The target is a bacterial HTH hxlR-type domain-containing protein.

Target sequence: MLSRVGDKWSVFVIMMLGDGPKRFNELKRMINGISQRMLTLTLRGLERDGLVTRTIFPTIPPRVDYELTDLGRGLSRPVEALGKWAMEHLAQIEAARTRFDKRGEN

Starting nanobody, numbered sequentially along the chain: DVQLVESGGGLVQPGGSLRLSCAASESLSKYKIMAWYRQGPGEQRELVAVIAWFGFGNYADSVKGRFTISRDNAKNMVYLLMSNLRPEDTAVYYCNRVGYDPWGQGTQVTVSS

Modelled complex:
Amino acid sequence: MLSRVGDKWSVFVIMMLGDGPKRFNELKRMINGISQRMLTLTLRGLERDGLVTRTIFPTIPPRVDYELTDLGRGLSRPVEALGKWAMEHLAQIEAARTRFDKRGEN
Amino acid sequence: DVQLVESGGGLVQPGGSLRLSCAASESLSKYKIMAWYRQGPGEQRELVAVIAWFGFGNYADSVKGRFTISRDNAKNMVYLLMSNLRPEDTAVYYCNRVGYDPWGQGTQVTVSS
């Protein structure tokens, strides 16, 4: 469980599903830098853990939606809280990184 | 559902800047992910940037470093600050929730010398 919240791709997928179902290509475009292979593996892992469900609609071509389960929505709240904390402290974190990197130049 | 009205487009020279605005008819705090899209002449609509309710933004590679998405939940506004504009940025720009059907009329951006 803790490895899931430490995995940035899983965290991004959970956050991007926060307001409803999304298709694979929508998620891929929303998460810059994720490969198709990595998104596939991430979604499979989330589905295996019962955090995401996949629904197949019999259209032409078939439509596949990914959505948070009730368990996944339960996890999304603490995940969003971590994201909020990170954004609220971004300037402070960046200042600390700059101070550290200047010491590392010695 | 929510009504979204785009504005701030215009004619601008290459290298110029514009700030697009998107006004919502209801509280944006209900919508965790908002986005800007664009559609050039004869092209499909493409995602330009997304922004989460807590301020995390993500960008298409073609605009990264030049465009900045932001949102003001208190004013029910989403913005797109466009800098160092190029002719290929010419398009109708749309604000929307990701994956939702109703589209506004958009705002035209034309980058031309």
């Amino acid at each position: 469980m803790l490895s899931r919240v430490g995995d940035k791709w899983s965290v991004f997928v959970i956050m991007m599903l926060g307001d409803g179902p999304k298709r694979f290509n929508e998620l891929k475009r929303m998460i810059n830098g994720i490969s198709q292979r990595m998104l596939t593996l991430t979604l499979r892992g989330l589905e295996r853990d019962g955090l995401v469900t996949r629904t197949i609609f019999p259209t032409i071509p078939p439509r596949v939606d990914y959505e948070l389960t009730d368990l996944g929505r339960g996890l999304s709240r603490p995940v969003e809280a971590l994201g909020k904390w990170a954004m609220e402290h971004l300037a402070q974190i960046e200042a600390a990184r700059t101070r550290f990197d200047k010491r590392g130049e010695n | 559902d929510v009504q979204l009205v785009e504005s701030g487009g215009g004619l601008v020279q290459p290298g110029g800047s514009l700030r697009l605005s998107c006004a919502a008819s209801e509280s944006l705090s209900k919508y965790k992910i908002m986005a800007w899209y664009r559609q050039g002449p004869g092209e499909q609509r493409e995602l330009v940037a997304v922004i989460a309710w807590f301020g995390f933004g993500n960008y298409a590679d073609s605009v990264k470093g030049r465009f900045t998405i932001s949102r003001d939940n208190a004013k029910n506004m989403v913005y797109l600050l466009m800098s160092n504009l190029r002719p290929e940025d010419t398009a109708v720009y749309y604000c929307n929730r990701v994956g939702y059907d109703p589209w506004g009329q958009g705002t035209q951006v034309t980058v031309s010398s």

Every structure and outcome below was computed, and none was measured.

## Step 1: positions 50 and 99

With V50L + G99S, computed binding went up. In CDR2, V50 had only grazed target M30, whereas the longer leucine lay against both M16 and M30, although binder I33 lost its own M30 contact. In CDR3, serine supplied a hydroxyl that hydrogen-bonded to target E26, which glycine had merely brushed. Either mutation could explain the gain, and both entered the parent, the best design so far.

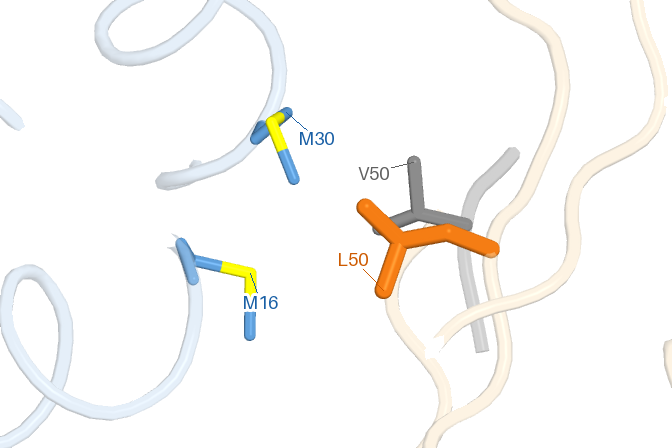
V50L beside target M16 and M30, with the old side chain gray, the new one orange and target residues blue. The close-ups each come from a single predicted structure, whose polar contacts are dashed; the discussion ignores those that don't recur across predictions.

## Step 2: position 58

N58F ranked far lower than the parent. The CDR2 asparagine had hydrogen-bonded to the backbone of target M30, and the variant could not be placed reliably. A phenyl ring cannot make that bond and needs more room, either of which may have mattered.

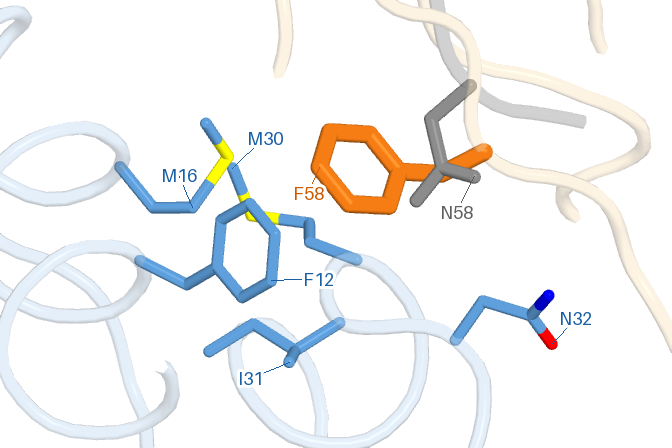
N58F near target F12, M30 and N32.

## Step 3: positions 54 and 98

F54E + V98T came out behind in the prediction. F54 in CDR2 had rested on target M15, G83, K84 and M87, and V98 in CDR3 on K22 and M30. Both mutations put polar groups on largely nonpolar contacts, a plausible cost, but the variant had no dependable pose to inspect.

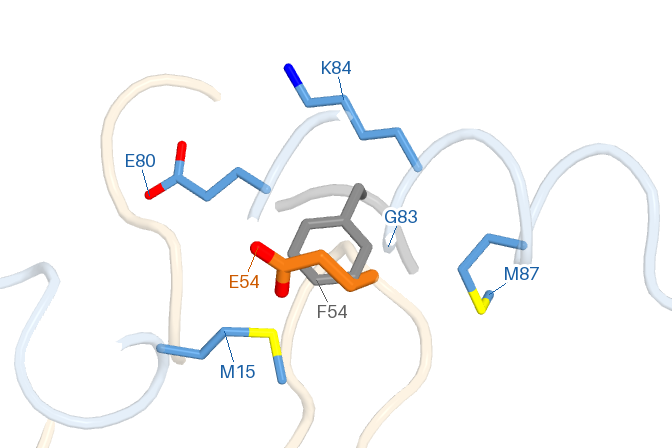
F54E among target M15, G83, K84 and M87.

## Step 4: positions 54 and 99

F54D + S99Y was predicted to diminish binding sharply. Aspartate put a short, charged group where the ring had covered target M15 and M87, while tyrosine replaced the small hydrogen-bond partner of E26 with a bulky one. The binding mode was uncertain, and the two effects could not be separated.

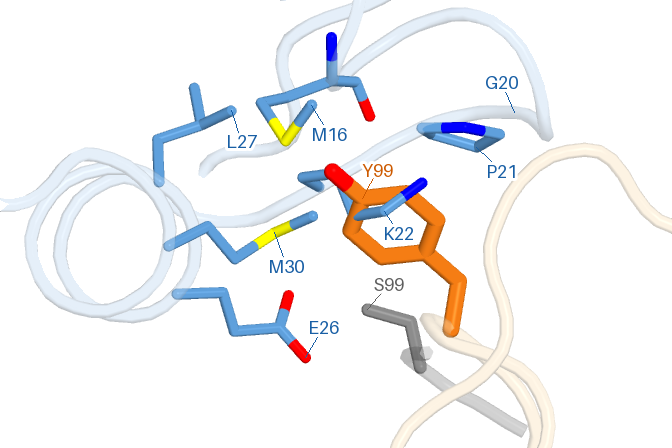
S99Y, laid onto the parent's pose, near target K22, E26 and M30.

## Step 5: position 52

A52L ranked far higher. The CDR2 alanine had made no consistent contact, but leucine reached target M15 and M16, and binder I33 gained a contact with D19. Flexible, nonpolar methionines mould well around an aliphatic side chain, so leucine probably filled an empty space. This design became the parent.

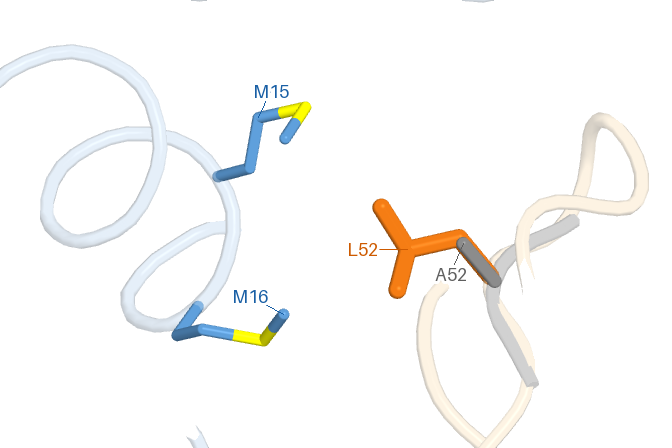
A52L with target M15 and M16.

## Step 6: positions 52 and 99

Computed binding fell steeply with L52I + S99P. Isoleucine still met target M15 and M16, whereas proline gave up the hydrogen bond to E26 and hardly reached that residue. The lost bond was the visible change, but proline's rigid backbone or isoleucine's different branching could also have contributed.

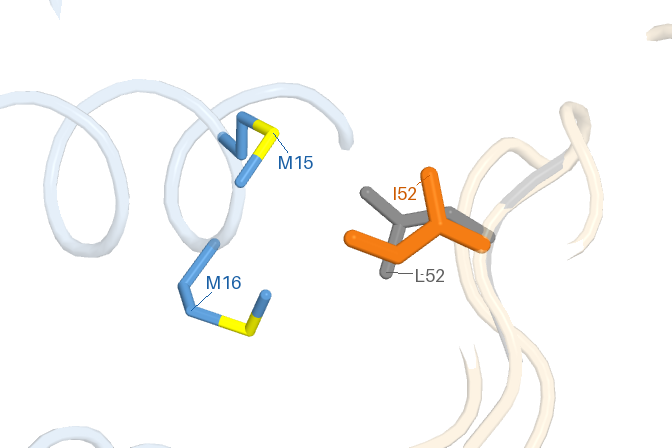
L52I beside target M15 and M16.

## Step 7: positions 52 and 54

L52G + F54Y was much less likely to bind, by the model, and had no trustworthy pose. Glycine removed the side chain that had covered target M15 and M16. Tyrosine added a hydroxyl to a ring lodged among M15, E80, G83, K84 and M87. Losing the leucine might have been enough, so tyrosine's own effect remained unknown.

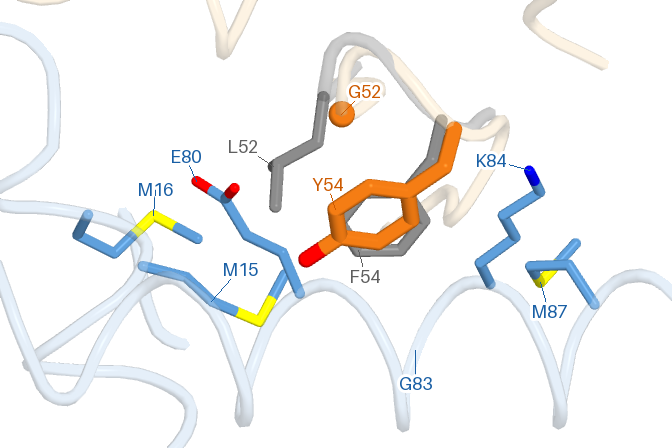
L52G + F54Y with target M15, M16, E80, G83, K84 and M87.

## Step 8: position 33

I33V ranked lower. This CDR1 position kept its backbone hydrogen bond to target D19 but no longer nestled against M16 and D19. Valine is one carbon shorter, which suggests that isoleucine's reach mattered beyond the backbone bond.

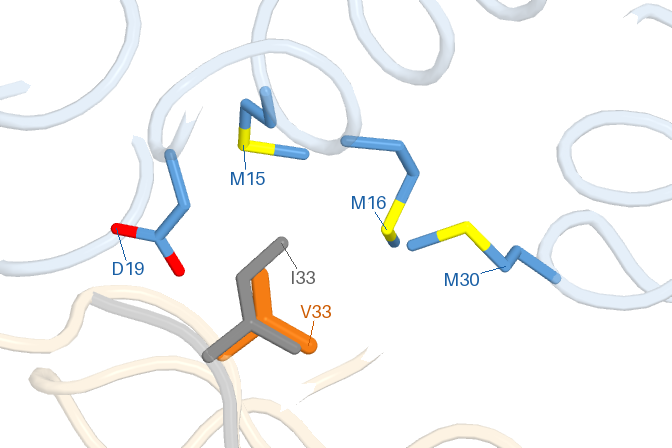
I33V near target M16, D19 and M30.

## Step 9: positions 52 and 98

L52I + V98L came out far behind in the prediction. Isoleucine again retained target M15 and M16, while L98 kept M30 but lost K22. So small a change in contacts hardly explained the size of the drop. L52I had now featured in two large losses, though never alone.

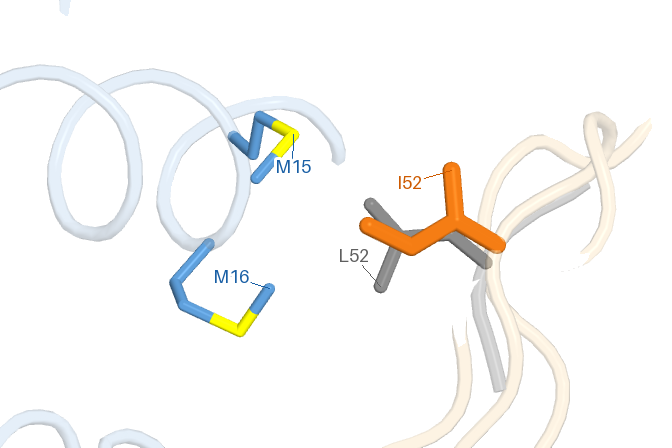
L52I against target M15 and M16.

## Step 10: position 50

With L50W, computed binding went down. Tryptophan preserved the contacts with target M16 and M30 and added a hydrogen bond to the M30 backbone, and binder I33 regained M30. However, binder N58 lost its own bond to that backbone, W53 its hydrogen bond to target E80, and F54 its contact with M15. The large ring appeared to fit at its neighbours' expense.

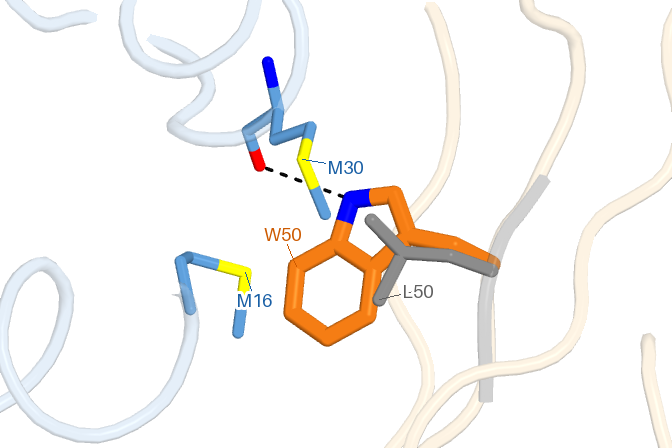
L50W beside target M16 and M30.

## Step 11: positions 33 and 99

I33T + S99R ranked much lower. Threonine added a second hydrogen bond to target D19 but lost isoleucine's snug fit against M16 and D19. Arginine formed salt bridges with target E26 and D65, bonded to the P21 backbone and lay along K22, yet also came near the positive R23 and R63. Binder K32 lost its contact with G18, and W53 its bond to E80. Repulsion and poorer packing may have outweighed the new polar bonds.

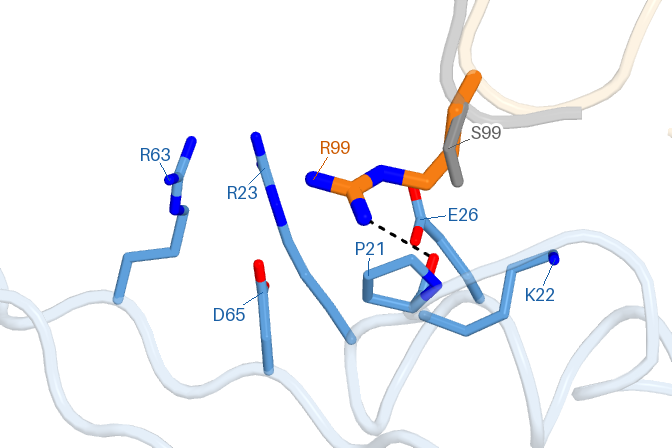
S99R among target P21, K22, R23, E26, R63 and D65.

## Step 12: positions 58 and 98

N58H + V98A was predicted to weaken binding greatly. Histidine touched target F12 and bonded to the backbone of N32 instead of M30, while alanine kept M30 but fell short of K22. Binder I33, W53 and F54 also lost their links to D19, E80 and M15, respectively. The scattered losses suggested a shifted fit, attributable to neither mutation alone.

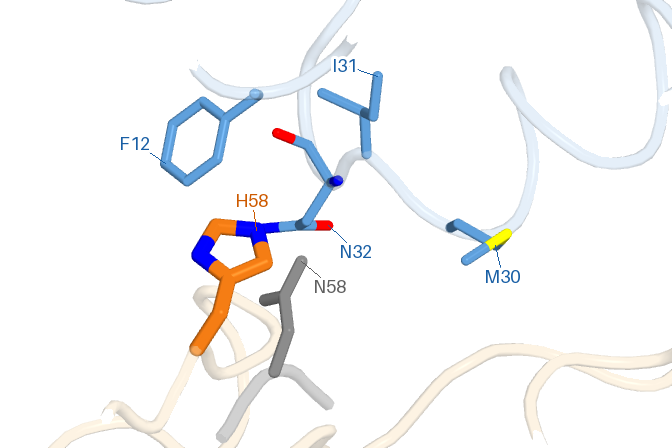
N58H near target F12, M30, I31 and N32.

## Step 13: positions 53 and 54

W53F + F54Q fell far behind the parent in the prediction. In CDR2, W53 had hydrogen-bonded to target E80 and leaned on K84; phenylalanine, lacking the indole NH, simply touched E80. Q54 bonded to the E80 backbone and kept G83 and K84 but lost M15 and M87. The new bond apparently could not make up for what the two original rings had supplied.

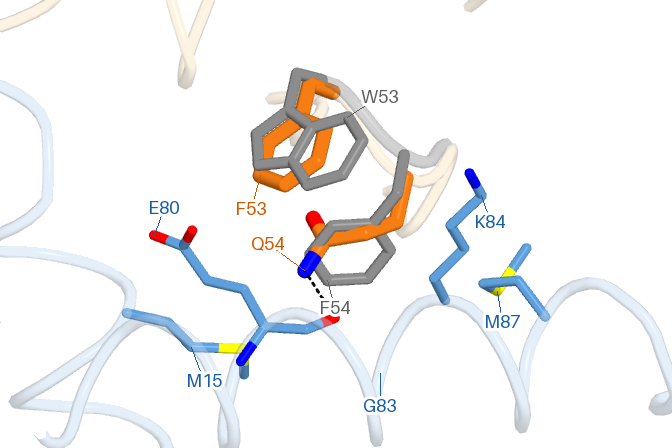
W53F + F54Q with target M15, E80, G83, K84 and M87.

## Step 14: positions 50 and 57

L50V + G57A was predicted to boost binding. The restored valine touched target M30 but not M16, while binder I33 picked up M30 and F56 picked up M15. Position 57 in CDR2 made no lasting contact before or after. Alanine may have steadied the loop, or valine may have left more room beside L52. Both mutations were carried into the new parent.

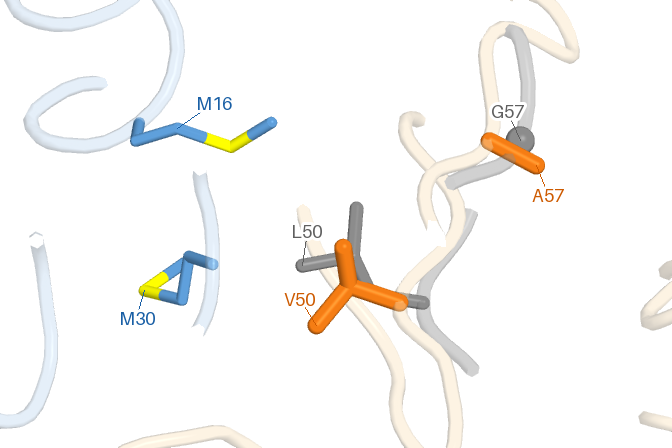
L50V + G57A with target M16 and M30.

## Step 15: positions 54 and 56

Computed binding dropped heavily with F54D + F56W, and the model found no convincing pose. F56 in CDR2 had covered target F12, M15, M16 and M87, sharing M15 and M87 with F54. Tryptophan may have crowded this patch, but the loss of the F54 ring could have sufficed.

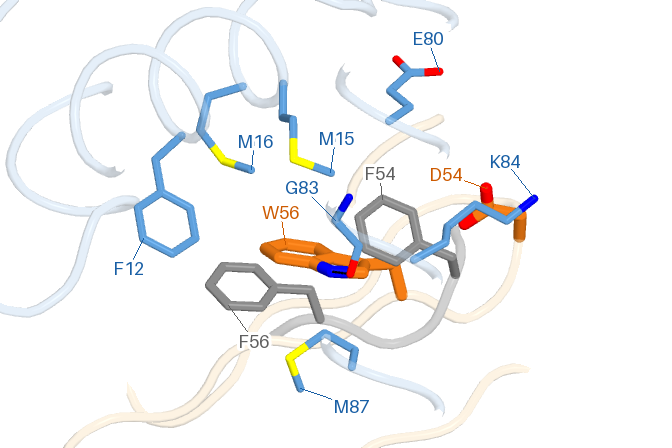
F54D + F56W with target F12, M15, M16, G83, K84 and M87.

## Step 16: position 54

F54V alone ranked far lower. Valine held on to target G83 and K84 but lost M15, E80 and M87, and binder F56 lost M16. New D19 contacts from binder K32 and the I33 backbone did not compensate. Being nonpolar was evidently not enough here, and the ring's size and reach seemed to count.

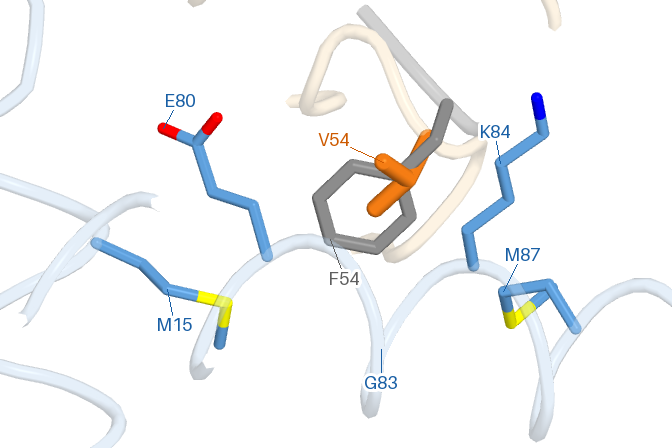
F54V among target M15, E80, G83, K84 and M87.

## Step 17: positions 55 and 56

G55L + F56S made binding much less likely, by the model, and left the pose unresolved. Small, polar serine could hardly replace the ring over target F12, M15, M16 and M87. G55 had only skimmed M87, and leucine there may have strained a CDR2 turn that relied on glycine's flexibility.

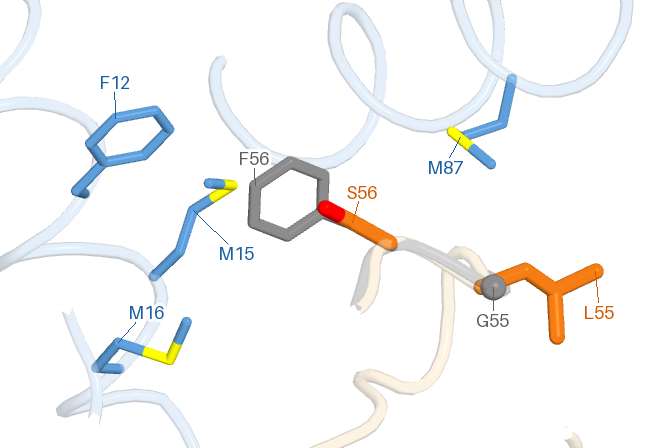
G55L + F56S, laid onto the parent's pose, near target F12, M15, M16 and M87.

## Step 18: position 32

K32R left computed binding about the same. In CDR1, arginine kept the salt bridge to target E80, traded contacts with G18 and E80 for one with D19, and approached the like-charged R77. Either positive side chain seemed adequate, and the parent kept its lysine.

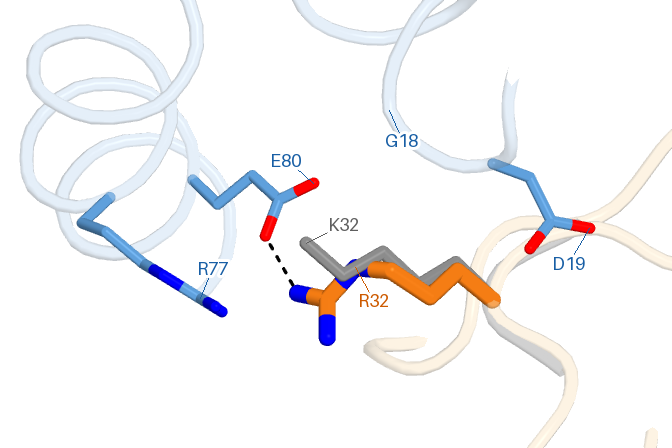
K32R with target G18, D19, R77 and E80.

## Step 19: positions 32 and 33

K32R + I33Y ranked far lower and could not be positioned with confidence. Since K32R alone had been neutral, tyrosine was the likely cause. Its ring was probably too large for the space isoleucine occupied among target M16, D19 and M30.

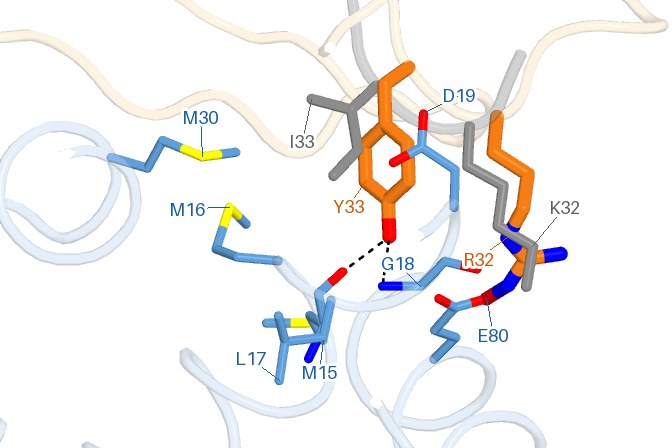
K32R + I33Y near target M16, G18, D19, M30 and E80.

## What the predictions favor

The best design came from step 14 and carried A52L + G57A + G99S, with position 50 back at valine. It ranked far higher than the start, and its predicted interface was moderately confident.

Final sequence: DVQLVESGGGLVQPGGSLRLSCAASESLSKYKIMAWYRQGPGEQRELVAVILWFGFANYADSVKGRFTISRDNAKNMVYLLMSNLRPEDTAVYYCNRVSYDPWGQGTQVTVSS

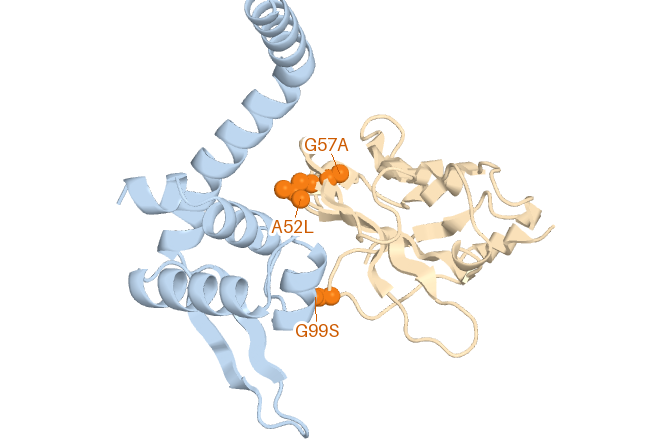
The whole final complex, with the target pale blue, the binder pale orange and the side chains that differ from the start as orange spheres.

The predictions favor nonpolar side chains of well-matched size over the target's helical patch of F12, M15, M16, M30 and M87. CDR2 supplied most of them: leucine at 52, the clearest single gain, and phenylalanines at 54 and 56. Isoleucine at 33 and valines at 50 and 98 covered M30, with framework L47 against R29 and M30. Alanine at 57 accompanied a gain without a steady contact of its own.

Around that patch, the model favors a positive side chain at binder position 32 and tryptophan at 53 for target E80, asparagine at 58 for the M30 backbone, and serine at 99 for E26. The case for W53, F56, V98 and S99 rests on paired mutations and is less certain.

The predictions argue against small or polar replacements at 54, shortening or greatly enlarging 33, and bulky rings at 50 or 58. New hydrogen bonds and salt bridges did not rescue any variant that gave up contacts with the target's methionines.